Target: DUF4160 domain-containing protein, from a bacterium (possibly one domain of it): MLLLPSIKVGAWRLVVIPGDHEPRHVHARYGSAEANEVVAEIAADGTVKIRRANRALSRAQVRRALELVAEYSAGLMQLWETYC

Starting binder, a nanobody (VHH) numbered sequentially along the chain: QVQLVESGGGLVQPRGSLRLSCAASGFVSSIAIMSWYRQAPGKEREMVSTIQMDDGSTNYSDSVKGRFTISRDNAKNTVYLHMNSLKPEDTAVYYCNAIAPGRSPWGQGTQVTVSS

Co-folded model of the target and the binder:
Amino acid sequence: MLLLPSIKVGAWRLVVIPGDHEPRHVHARYGSAEANEVVAEIAADGTVKIRRANRALSRAQVRRALELVAEYSAGLMQLWETYC
Amino acid sequence: QVQLVESGGGLVQPRGSLRLSCAASGFVSSIAIMSWYRQAPGKEREMVSTIQMDDGSTNYSDSVKGRFTISRDNAKNTVYLHMNSLKPEDTAVYYCNAIAPGRSPWGQGTQVTVSS
């Protein structure tokens, strides 16, 4: 099984899916369940826009996911460019 | 913040081996991923290998799987790339990269030349 390009931060894993389509986006996954995710777009300037969030995640969890995507936006853009 | 210094490049014959080192300094505890990339003349920079600093899991490009191994020495804040069975197509400048909050710094690069 291939490991997805990702950045692991605590219980979060910020995932880039190889070969995915524009616009550039990442999956911030909480714990082991892939469905517990926030999908966020990263603009060229590094700003982050939520695309969707699983309704099982609390507002605090969604806010944390977006903060992490923003904090790691340069690295996530680099992974996107590498694998997508 | 975080500085990266590569070393260990050089001239080597085909089927030879080299070990590259990337020494990290500064706020090293903030680094989430360390990686090796390479860029050959006239080509785009490509990923070679990565290591997750949290759990030590590794990933490799298909072109180097089975020949290269990434590892780390926590005591020295250093990541290594052990390169075996080298081929002329491995000739490139090898760069160390770190992904940290707010930053993705690069080292200066170290030249690896595999004679044809």

Every structure and every verdict on binding below was computed, and none was measured.

## Design 1: Ala32Phe

The Ala32Phe change, in CDR1, was predicted to hurt binding, by a plain margin. In the starting design, Ala32 was a small side chain that made only slight contact with the target's Ile7 and Tyr72. With phenylalanine there, the model could not place the binder with confidence, so no new contacts could be read. Phenylalanine is far bulkier than alanine, and it may have been too large for the space beside Ile7 and Tyr72. The starting design remained the running best.

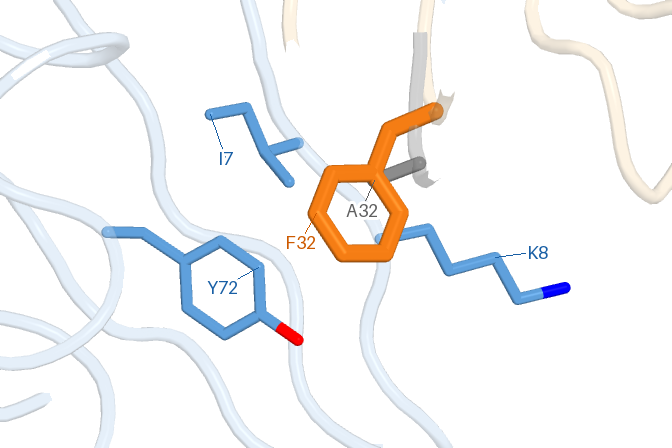
Close-up of Ala32Phe, with the old side chain in gray, the new one in orange and the target's Ile7, Lys8 and Tyr72 in blue. Dashes in these pictures mark polar contacts in a single prediction; some don't hold up in repeat predictions, and the text doesn't count them.

## Design 2: Ile99Phe

What Ile99Phe did, basically, was reduce predicted binding, and by a large margin. Ile99 sits in CDR3, where it made hydrophobic contact with the target's Ile7 and Gly75. The phenylalanine version gave no trustworthy placement. Both side chains are hydrophobic, so loss of greasy character cannot be the reason; the larger aromatic ring may simply have fitted poorly where isoleucine had been. Ile99 was kept.

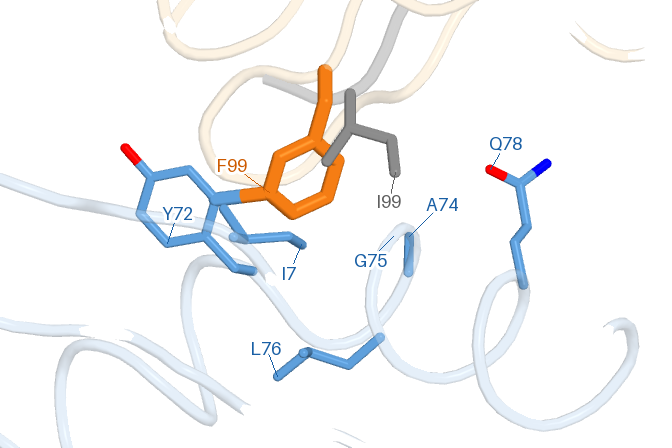
Close-up of Ile99Phe near the target's Ile7, Tyr72, Ala74, Gly75, Leu76 and Gln78.

## Design 3: Ile33Tyr, Pro101Asn

Ile33Tyr together with Pro101Asn made predicted binding plainly weaker. Ile33, in CDR1, had packed against the target's Ile7, and Pro101, in CDR3, against the target's Tyr72. Neither replacement could be positioned reliably. Both mutations put a more polar side chain where a hydrophobic one had been touching the target, which may have cost contact at either site. Since they were made together, the blame cannot be divided. Neither was carried forward.

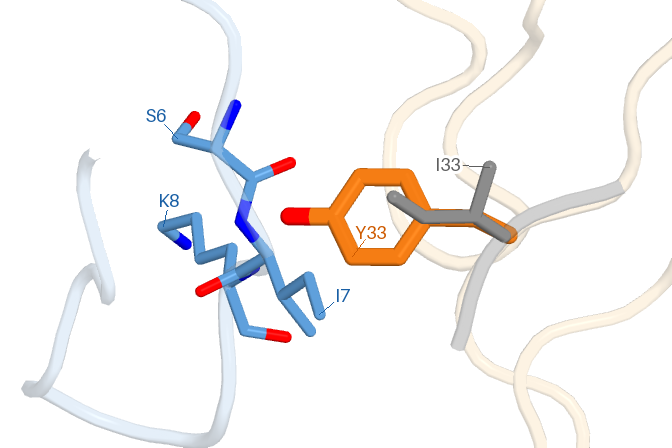
Close-up of Ile33Tyr, with the variant laid onto the earlier design's pose, near the target's Ser6, Ile7 and Lys8.

## Design 4: Asp54Tyr, Ile99Leu

Modelled binding by the Asp54Tyr, Ile99Leu variant trailed that of the running best, again plainly. Asp54, in CDR2, had formed a salt bridge with the target's Lys8, while Ile99 packed on the target's Ile7 and Gly75. The variant's pose was too uncertain to show what replaced those contacts. Tyrosine has no negative charge to offer a lysine, which may be part of the loss. Leucine is a milder swap, but its own effect was not isolated. The starting design stayed in place.

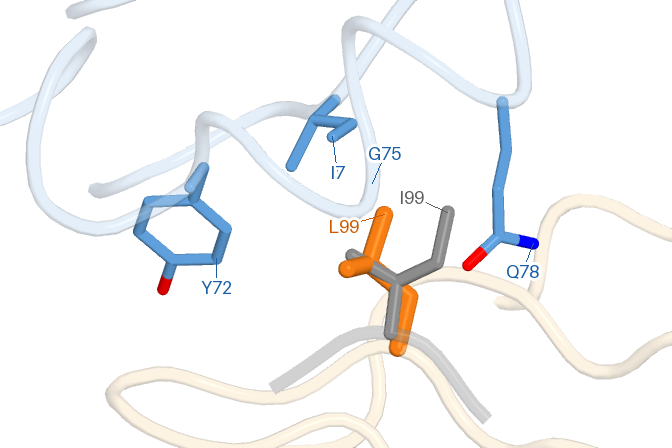
Close-up of Ile99Leu near the target's Ile7, Tyr72, Gly75 and Gln78.

## Design 5: Asp54Tyr, Ile99Glu

I'd call Asp54Tyr with Ile99Glu a loser for binding the target, as far as the predictions go, and a heavy one. The same Asp54 salt bridge to the target's Lys8 was at stake, but now glutamate stood in for Ile99. Once more the model settled on no dependable pose. Because Asp54Tyr was shared with the previous design, the two can be compared at position 99: glutamate fared worse than leucine. A charged side chain probably suits the hydrophobic contact with the target's Ile7 poorly. Both mutations were dropped.

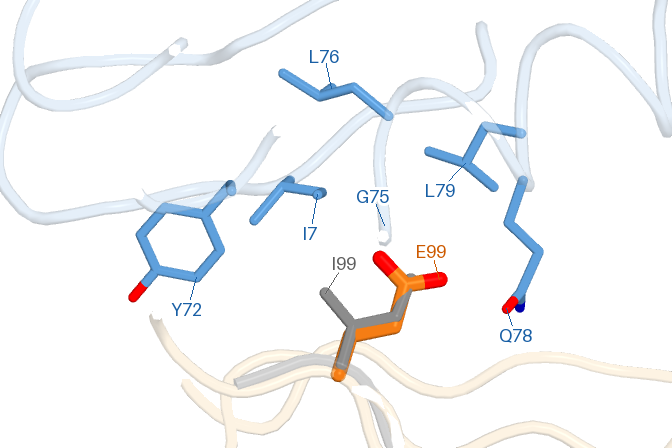
Close-up of Ile99Glu, with the variant laid onto the earlier design's pose, near the target's Ile7, Tyr72, Gly75, Leu76, Gln78 and Leu79.

## Design 6: Asp54Pro

The Asp54Pro change was predicted to be neutral for binding. Proline carries no charge, so the salt bridge from position 54 to the target's Lys8 disappeared, leaving only a light touch on that lysine. The neighboring Asp55 of the binder, however, picked up a salt bridge with the same Lys8. That substitution of one acid for another may explain why so little changed. With no gain to bank, Asp54 stayed.

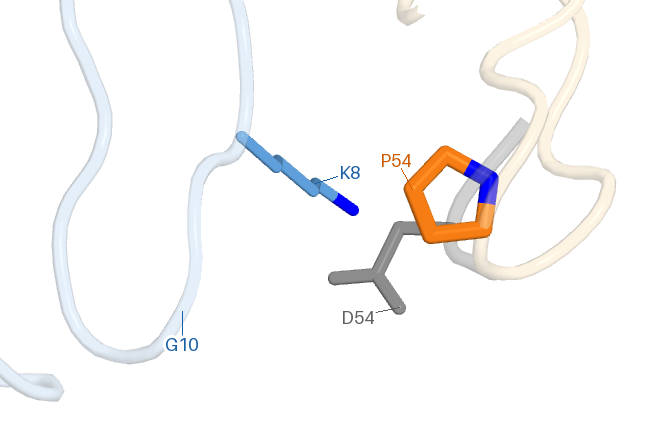
Close-up of Asp54Pro near the target's Lys8 and Gly10.

## Design 7: Asn97His

What Asn97His did, basically, was boost predicted binding, by a plain margin. Asn97, in CDR3, had hydrogen-bonded to the target's Gln78; His97 packed against that residue instead. Nearby, the binder's Ser104 gave up its own hydrogen bond to Gln78, but gained packing on the target's Ala74 and a hydrogen bond to the backbone of Gly75. Gln52 lost its hydrogen bond to the backbone of Lys8 and kept the one to Ser6. Histidine's larger, aromatic side chain may offer Gln78 more surface than asparagine did. Asn97His was carried forward in the new running best.

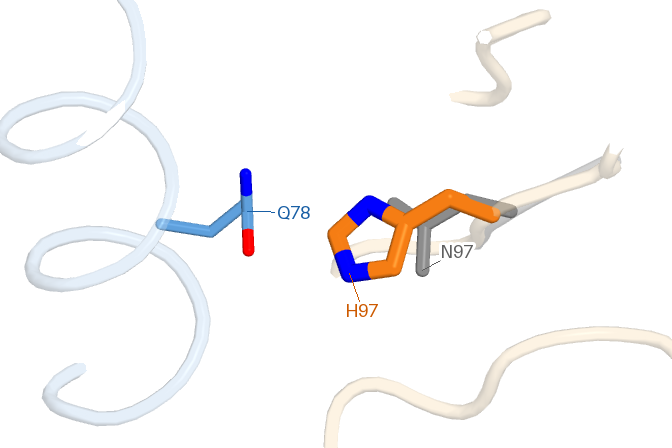
Close-up of Asn97His near the target's Gln78.

## Design 8: Val28Thr, Gln52Phe, His97Asn, Ala100Gly

Val28Thr, Gln52Phe, His97Asn and Ala100Gly, taken together, made predicted binding plainly weaker. In CDR1, position 28 had no steady contact with the target before or after. In CDR2, Phe52 traded Gln52's hydrogen bond to the backbone of the target's Ser6 for packing on Pro5 and Ser6. In CDR3, Asn97 restored the hydrogen bond to Gln78 in place of histidine's packing, and Gly100, like Ala100, only grazed Tyr72. Ser104 also lost its packing on Ala74. Undoing Asn97His may account for some of the drop, but four simultaneous mutations leave that open. None was kept.

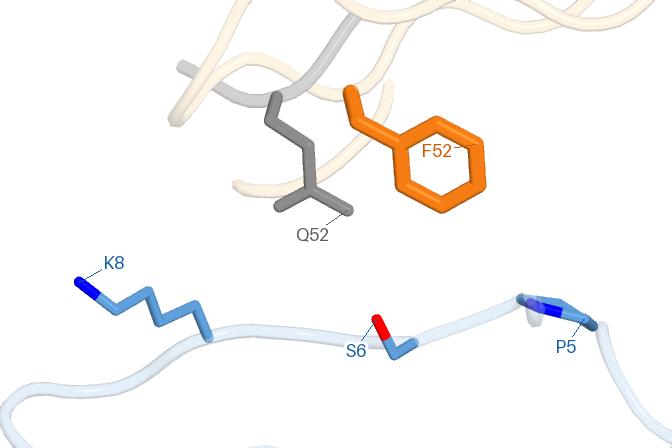
Close-up of Gln52Phe near the target's Pro5, Ser6 and Lys8.

## Design 9: Ala100Val

Predicted binding by the Ala100Val variant resembled that of the running best. Ala100, in CDR3, had made slight contact with the target's Tyr72; Val100 touched both Glu71 and Tyr72, still lightly. Meanwhile the binder's Ser104 lost its packing on Ala74 and its hydrogen bond to the backbone of Gly75. Valine's slightly larger hydrophobic surface may have been offset by those losses. The running best still had Ala100.

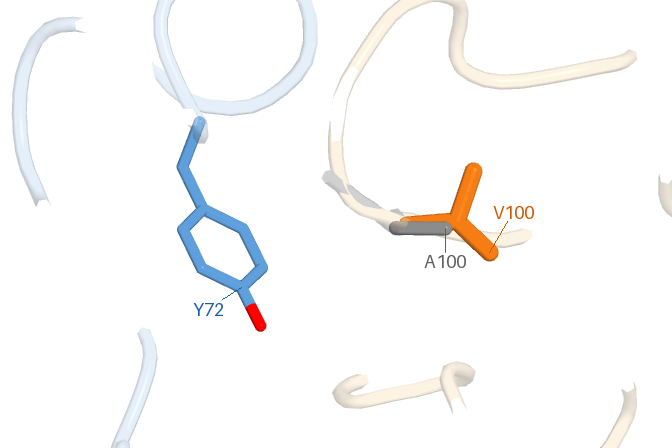
Close-up of Ala100Val near the target's Tyr72.

## Design 10: Asn59Ile, Ala100Val

I'd call Asn59Ile with Ala100Val a winner for binding the target, by a plain margin in the predictions. Asn59, in CDR2, had only brushed the target's Leu2, Leu3 and Tyr83, whereas Ile59 packed on Leu4 and Pro5. Ile33 gained packing on Pro5 and Ser6, and Thr50 on Pro5. Ser104 lost the same two contacts as in the previous design. Since Ala100Val alone had been neutral from the same running best, the gain points to Asn59Ile, at least with Val100 present. Hydrophobic isoleucine probably suits this leucine- and proline-rich loop better than polar asparagine. Both mutations were carried forward.

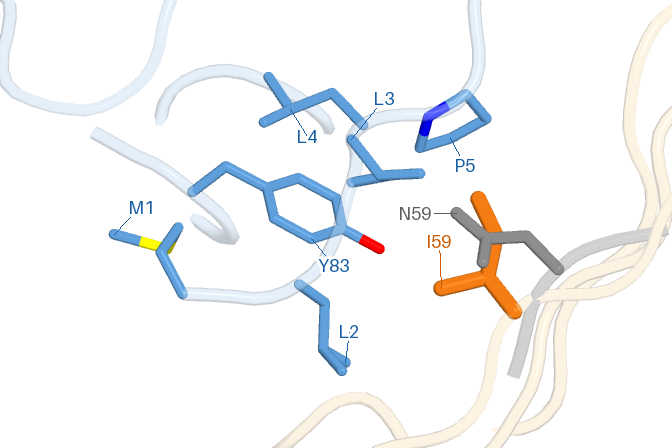
Close-up of Asn59Ile near the target's Met1, Leu2, Leu3, Leu4, Pro5 and Tyr83.

## Design 11: Ile59Tyr, Gly102Thr

The Ile59Tyr and Gly102Thr changes were together predicted to hurt binding, and badly. Ile59 had been packing on the target's Leu4 and Pro5. Gly102, in CDR3, had joined its backbone to that of the target's Glu71 by a hydrogen bond. The model lost confidence in the pose, so the fate of both contacts is unknown. Threonine adds a side chain where glycine has none, which may have disturbed that close backbone contact, but the pair does not show which mutation did the harm. Ile59 and Gly102 were retained.

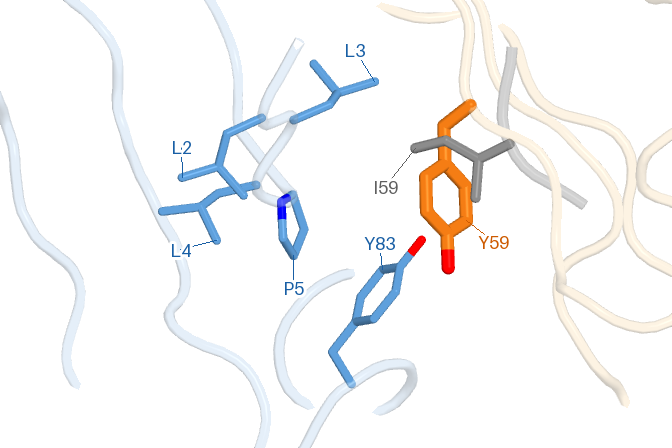
Close-up of Ile59Tyr near the target's Leu2, Leu3, Leu4, Pro5 and Tyr83.

## Design 12: Pro101Val, Gly102Ala

What Pro101Val plus Gly102Ala did, basically, was reduce predicted binding by a large margin. In the running best, the binder's Pro101 packed on the target's Tyr72, and Gly102 held its backbone hydrogen bond with Glu71. Neither contact could be traced in the variant, whose placement was unreliable. Valine is still hydrophobic, so polarity is an unlikely cause; even alanine's small added bulk at position 102 may have mattered. The two effects remain entangled, and neither mutation was adopted.

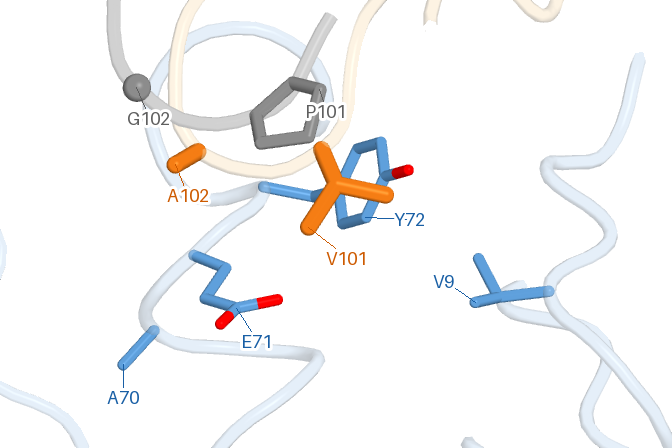
Close-up of Pro101Val and Gly102Ala, with the variant laid onto the earlier design's pose, near the target's Val9, Ala70, Glu71 and Tyr72.

## Design 13: Ala32Val, Met34Val, Gln52Met, Asp54Glu

Ala32Val, Met34Val, Gln52Met and Asp54Glu, made together, gave plainly stronger predicted binding. In CDR1, Val32 packed on the target's Ile7 and Tyr72, which Ala32 had scarcely reached; position 34 had no steady target contact either way. In CDR2, Met52 kept the packing on Pro5 but lost Gln52's hydrogen bond to the backbone of Ser6. Glu54 preserved Asp54's packing on Lys8 and salt bridge with Arg13. Elsewhere, Thr50 exchanged packing on Pro5 for a hydrogen bond to Tyr83, Ile59 added Leu3, Pro101 added Glu71, and Ile33 lost Pro5 and Ser6. Extra hydrophobic contact from Val32 may have helped, though no single mutation was isolated. All four were carried forward.

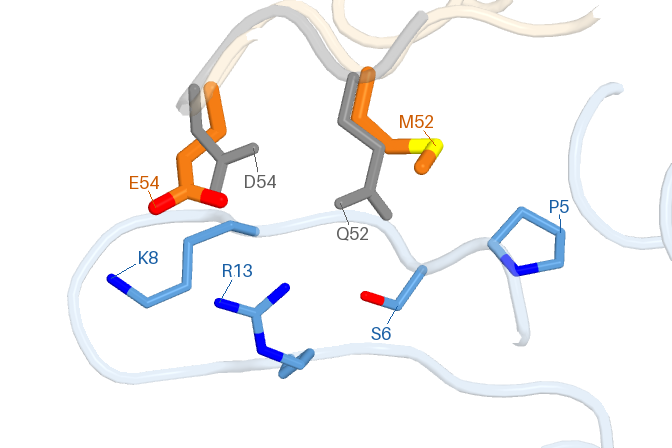
Close-up of Gln52Met and Asp54Glu near the target's Pro5, Ser6, Lys8 and Arg13.

## Design 14: Ile59Phe, Ser104Pro

Predicted binding by the Ile59Phe, Ser104Pro variant surpassed that of the running best, plainly. Phe59 kept packing on the target's Leu4 and Pro5, though not on Leu3. In CDR3, Pro104 packed on Ala74, replacing Ser104's hydrogen bond to the backbone of Gly75. Ile33 gained packing on Leu79 and Thr50 on Pro5, while the binder's Trp106 lost its packing on Gln78. Both new side chains are hydrophobic and met hydrophobic target residues, a plausible source of the gain, but this design does not separate them. Both were carried forward.

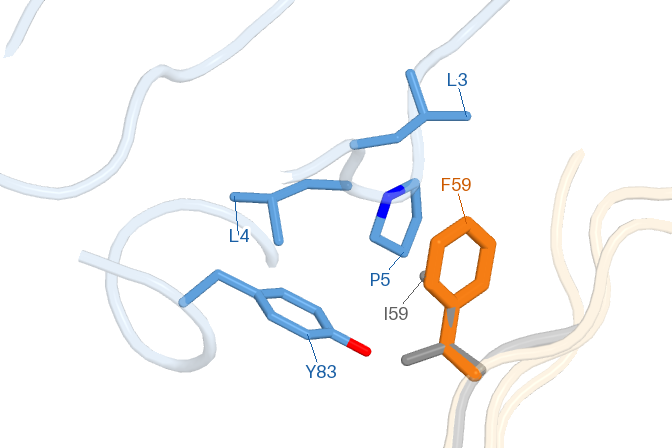
Close-up of Ile59Phe near the target's Leu3, Leu4, Pro5 and Tyr83.

## Design 15: Glu54Lys, Gly102Ala

I'd call Glu54Lys with Gly102Ala a loser for binding the target, by a large margin in the predictions. Glu54 had packed on the target's Lys8 and formed a salt bridge with Arg13; Gly102 again supplied the backbone hydrogen bond to Glu71. No confident arrangement emerged for the variant. Lysine would bring positive charge toward two positively charged target residues, so repulsion is a likely contributor. How much Gly102Ala added cannot be told. Glu54 and Gly102 stayed.

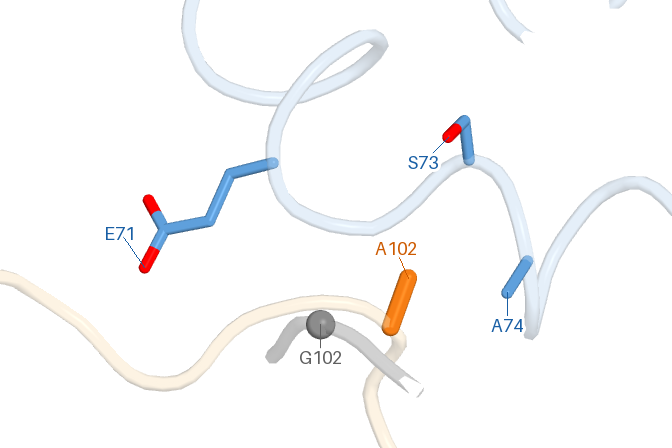
Close-up of Gly102Ala near the target's Glu71, Ser73 and Ala74.

## Design 16: Pro104Ser

The Pro104Ser change was predicted to hurt binding, by a large margin. It reversed one of the two mutations from Design 14 while leaving Phe59 in place. Pro104 had packed on the target's Ala74; with serine back, the pose could no longer be assigned with confidence. Serine is smaller and more polar, so it probably offers Ala74 less hydrophobic surface. As a single change, this isolates proline's value at position 104, at least alongside Phe59. Pro104 was kept.

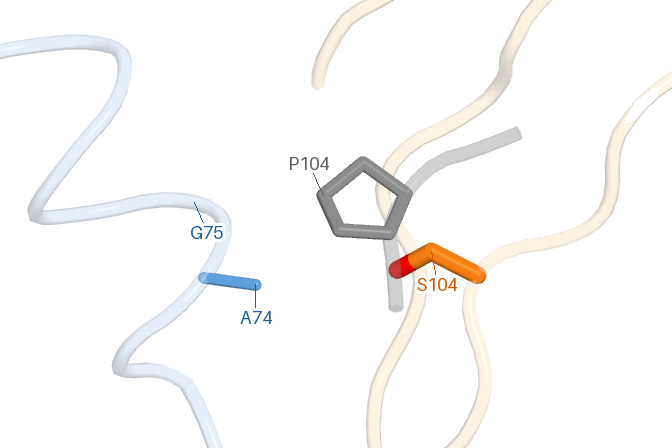
Close-up of Pro104Ser near the target's Ala74 and Gly75.

## The overall best

The best design was the one from Design 14, predicted to bind far better than the start. It carried Ala32Val, Met34Val, Gln52Met, Asp54Glu, Asn59Phe, Asn97His, Ala100Val and Ser104Pro.

Final sequence: QVQLVESGGGLVQPRGSLRLSCAASGFVSSIVIVSWYRQAPGKEREMVSTIMMEDGSTFYSDSVKGRFTISRDNAKNTVYLHMNSLKPEDTAVYYCHAIVPGRPPWGQGTQVTVSS

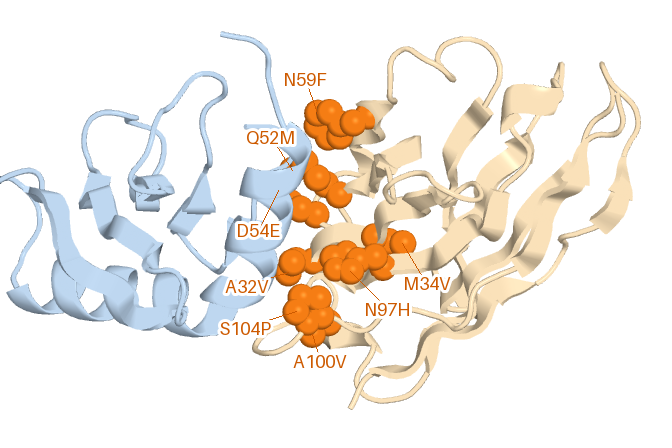
The whole final complex, with the target in pale blue, the binder in pale orange and the side chains that differ from the start shown as orange spheres.

## What this target wants from a binder

The predictions favor a largely hydrophobic CDR2 against the target's Leu4 and Pro5. Position 59 wants a hydrophobic side chain: isoleucine improved on asparagine, and phenylalanine was accepted alongside Pro104. Tyrosine failed there only in company with Gly102Thr, so it is doubtful rather than excluded. Met52 also packed on Pro5, but its own worth was never isolated.

Position 54 faces the target's Lys8 and Arg13, and an acid suits that charge. It is not strictly required, since proline was neutral when Asp55 took over the salt bridge. Lysine is best avoided, though it was tested only with Gly102Ala.

In CDR3, the predictions favor isoleucine at 99, where phenylalanine alone was very costly and glutamate fared worse than leucine in matched pairs. Histidine at 97 improved on asparagine by packing on Gln78, and proline at 104 mattered strongly in the final design. Pro101 and Gly102 are safest left alone: every design that changed either one lost ground, although neither was tested by itself.

In CDR1, valine at 32 came in with a successful group, whereas phenylalanine hurt, so modest size looks preferable. Ile33 is worth keeping, with the caution that its replacement by tyrosine was tried only beside Pro101Asn. The framework residues Tyr37, which hydrogen-bonded to Gln78 and Thr82, and Met47, which packed on Thr82 and Tyr83, complete the predicted interface; neither was varied.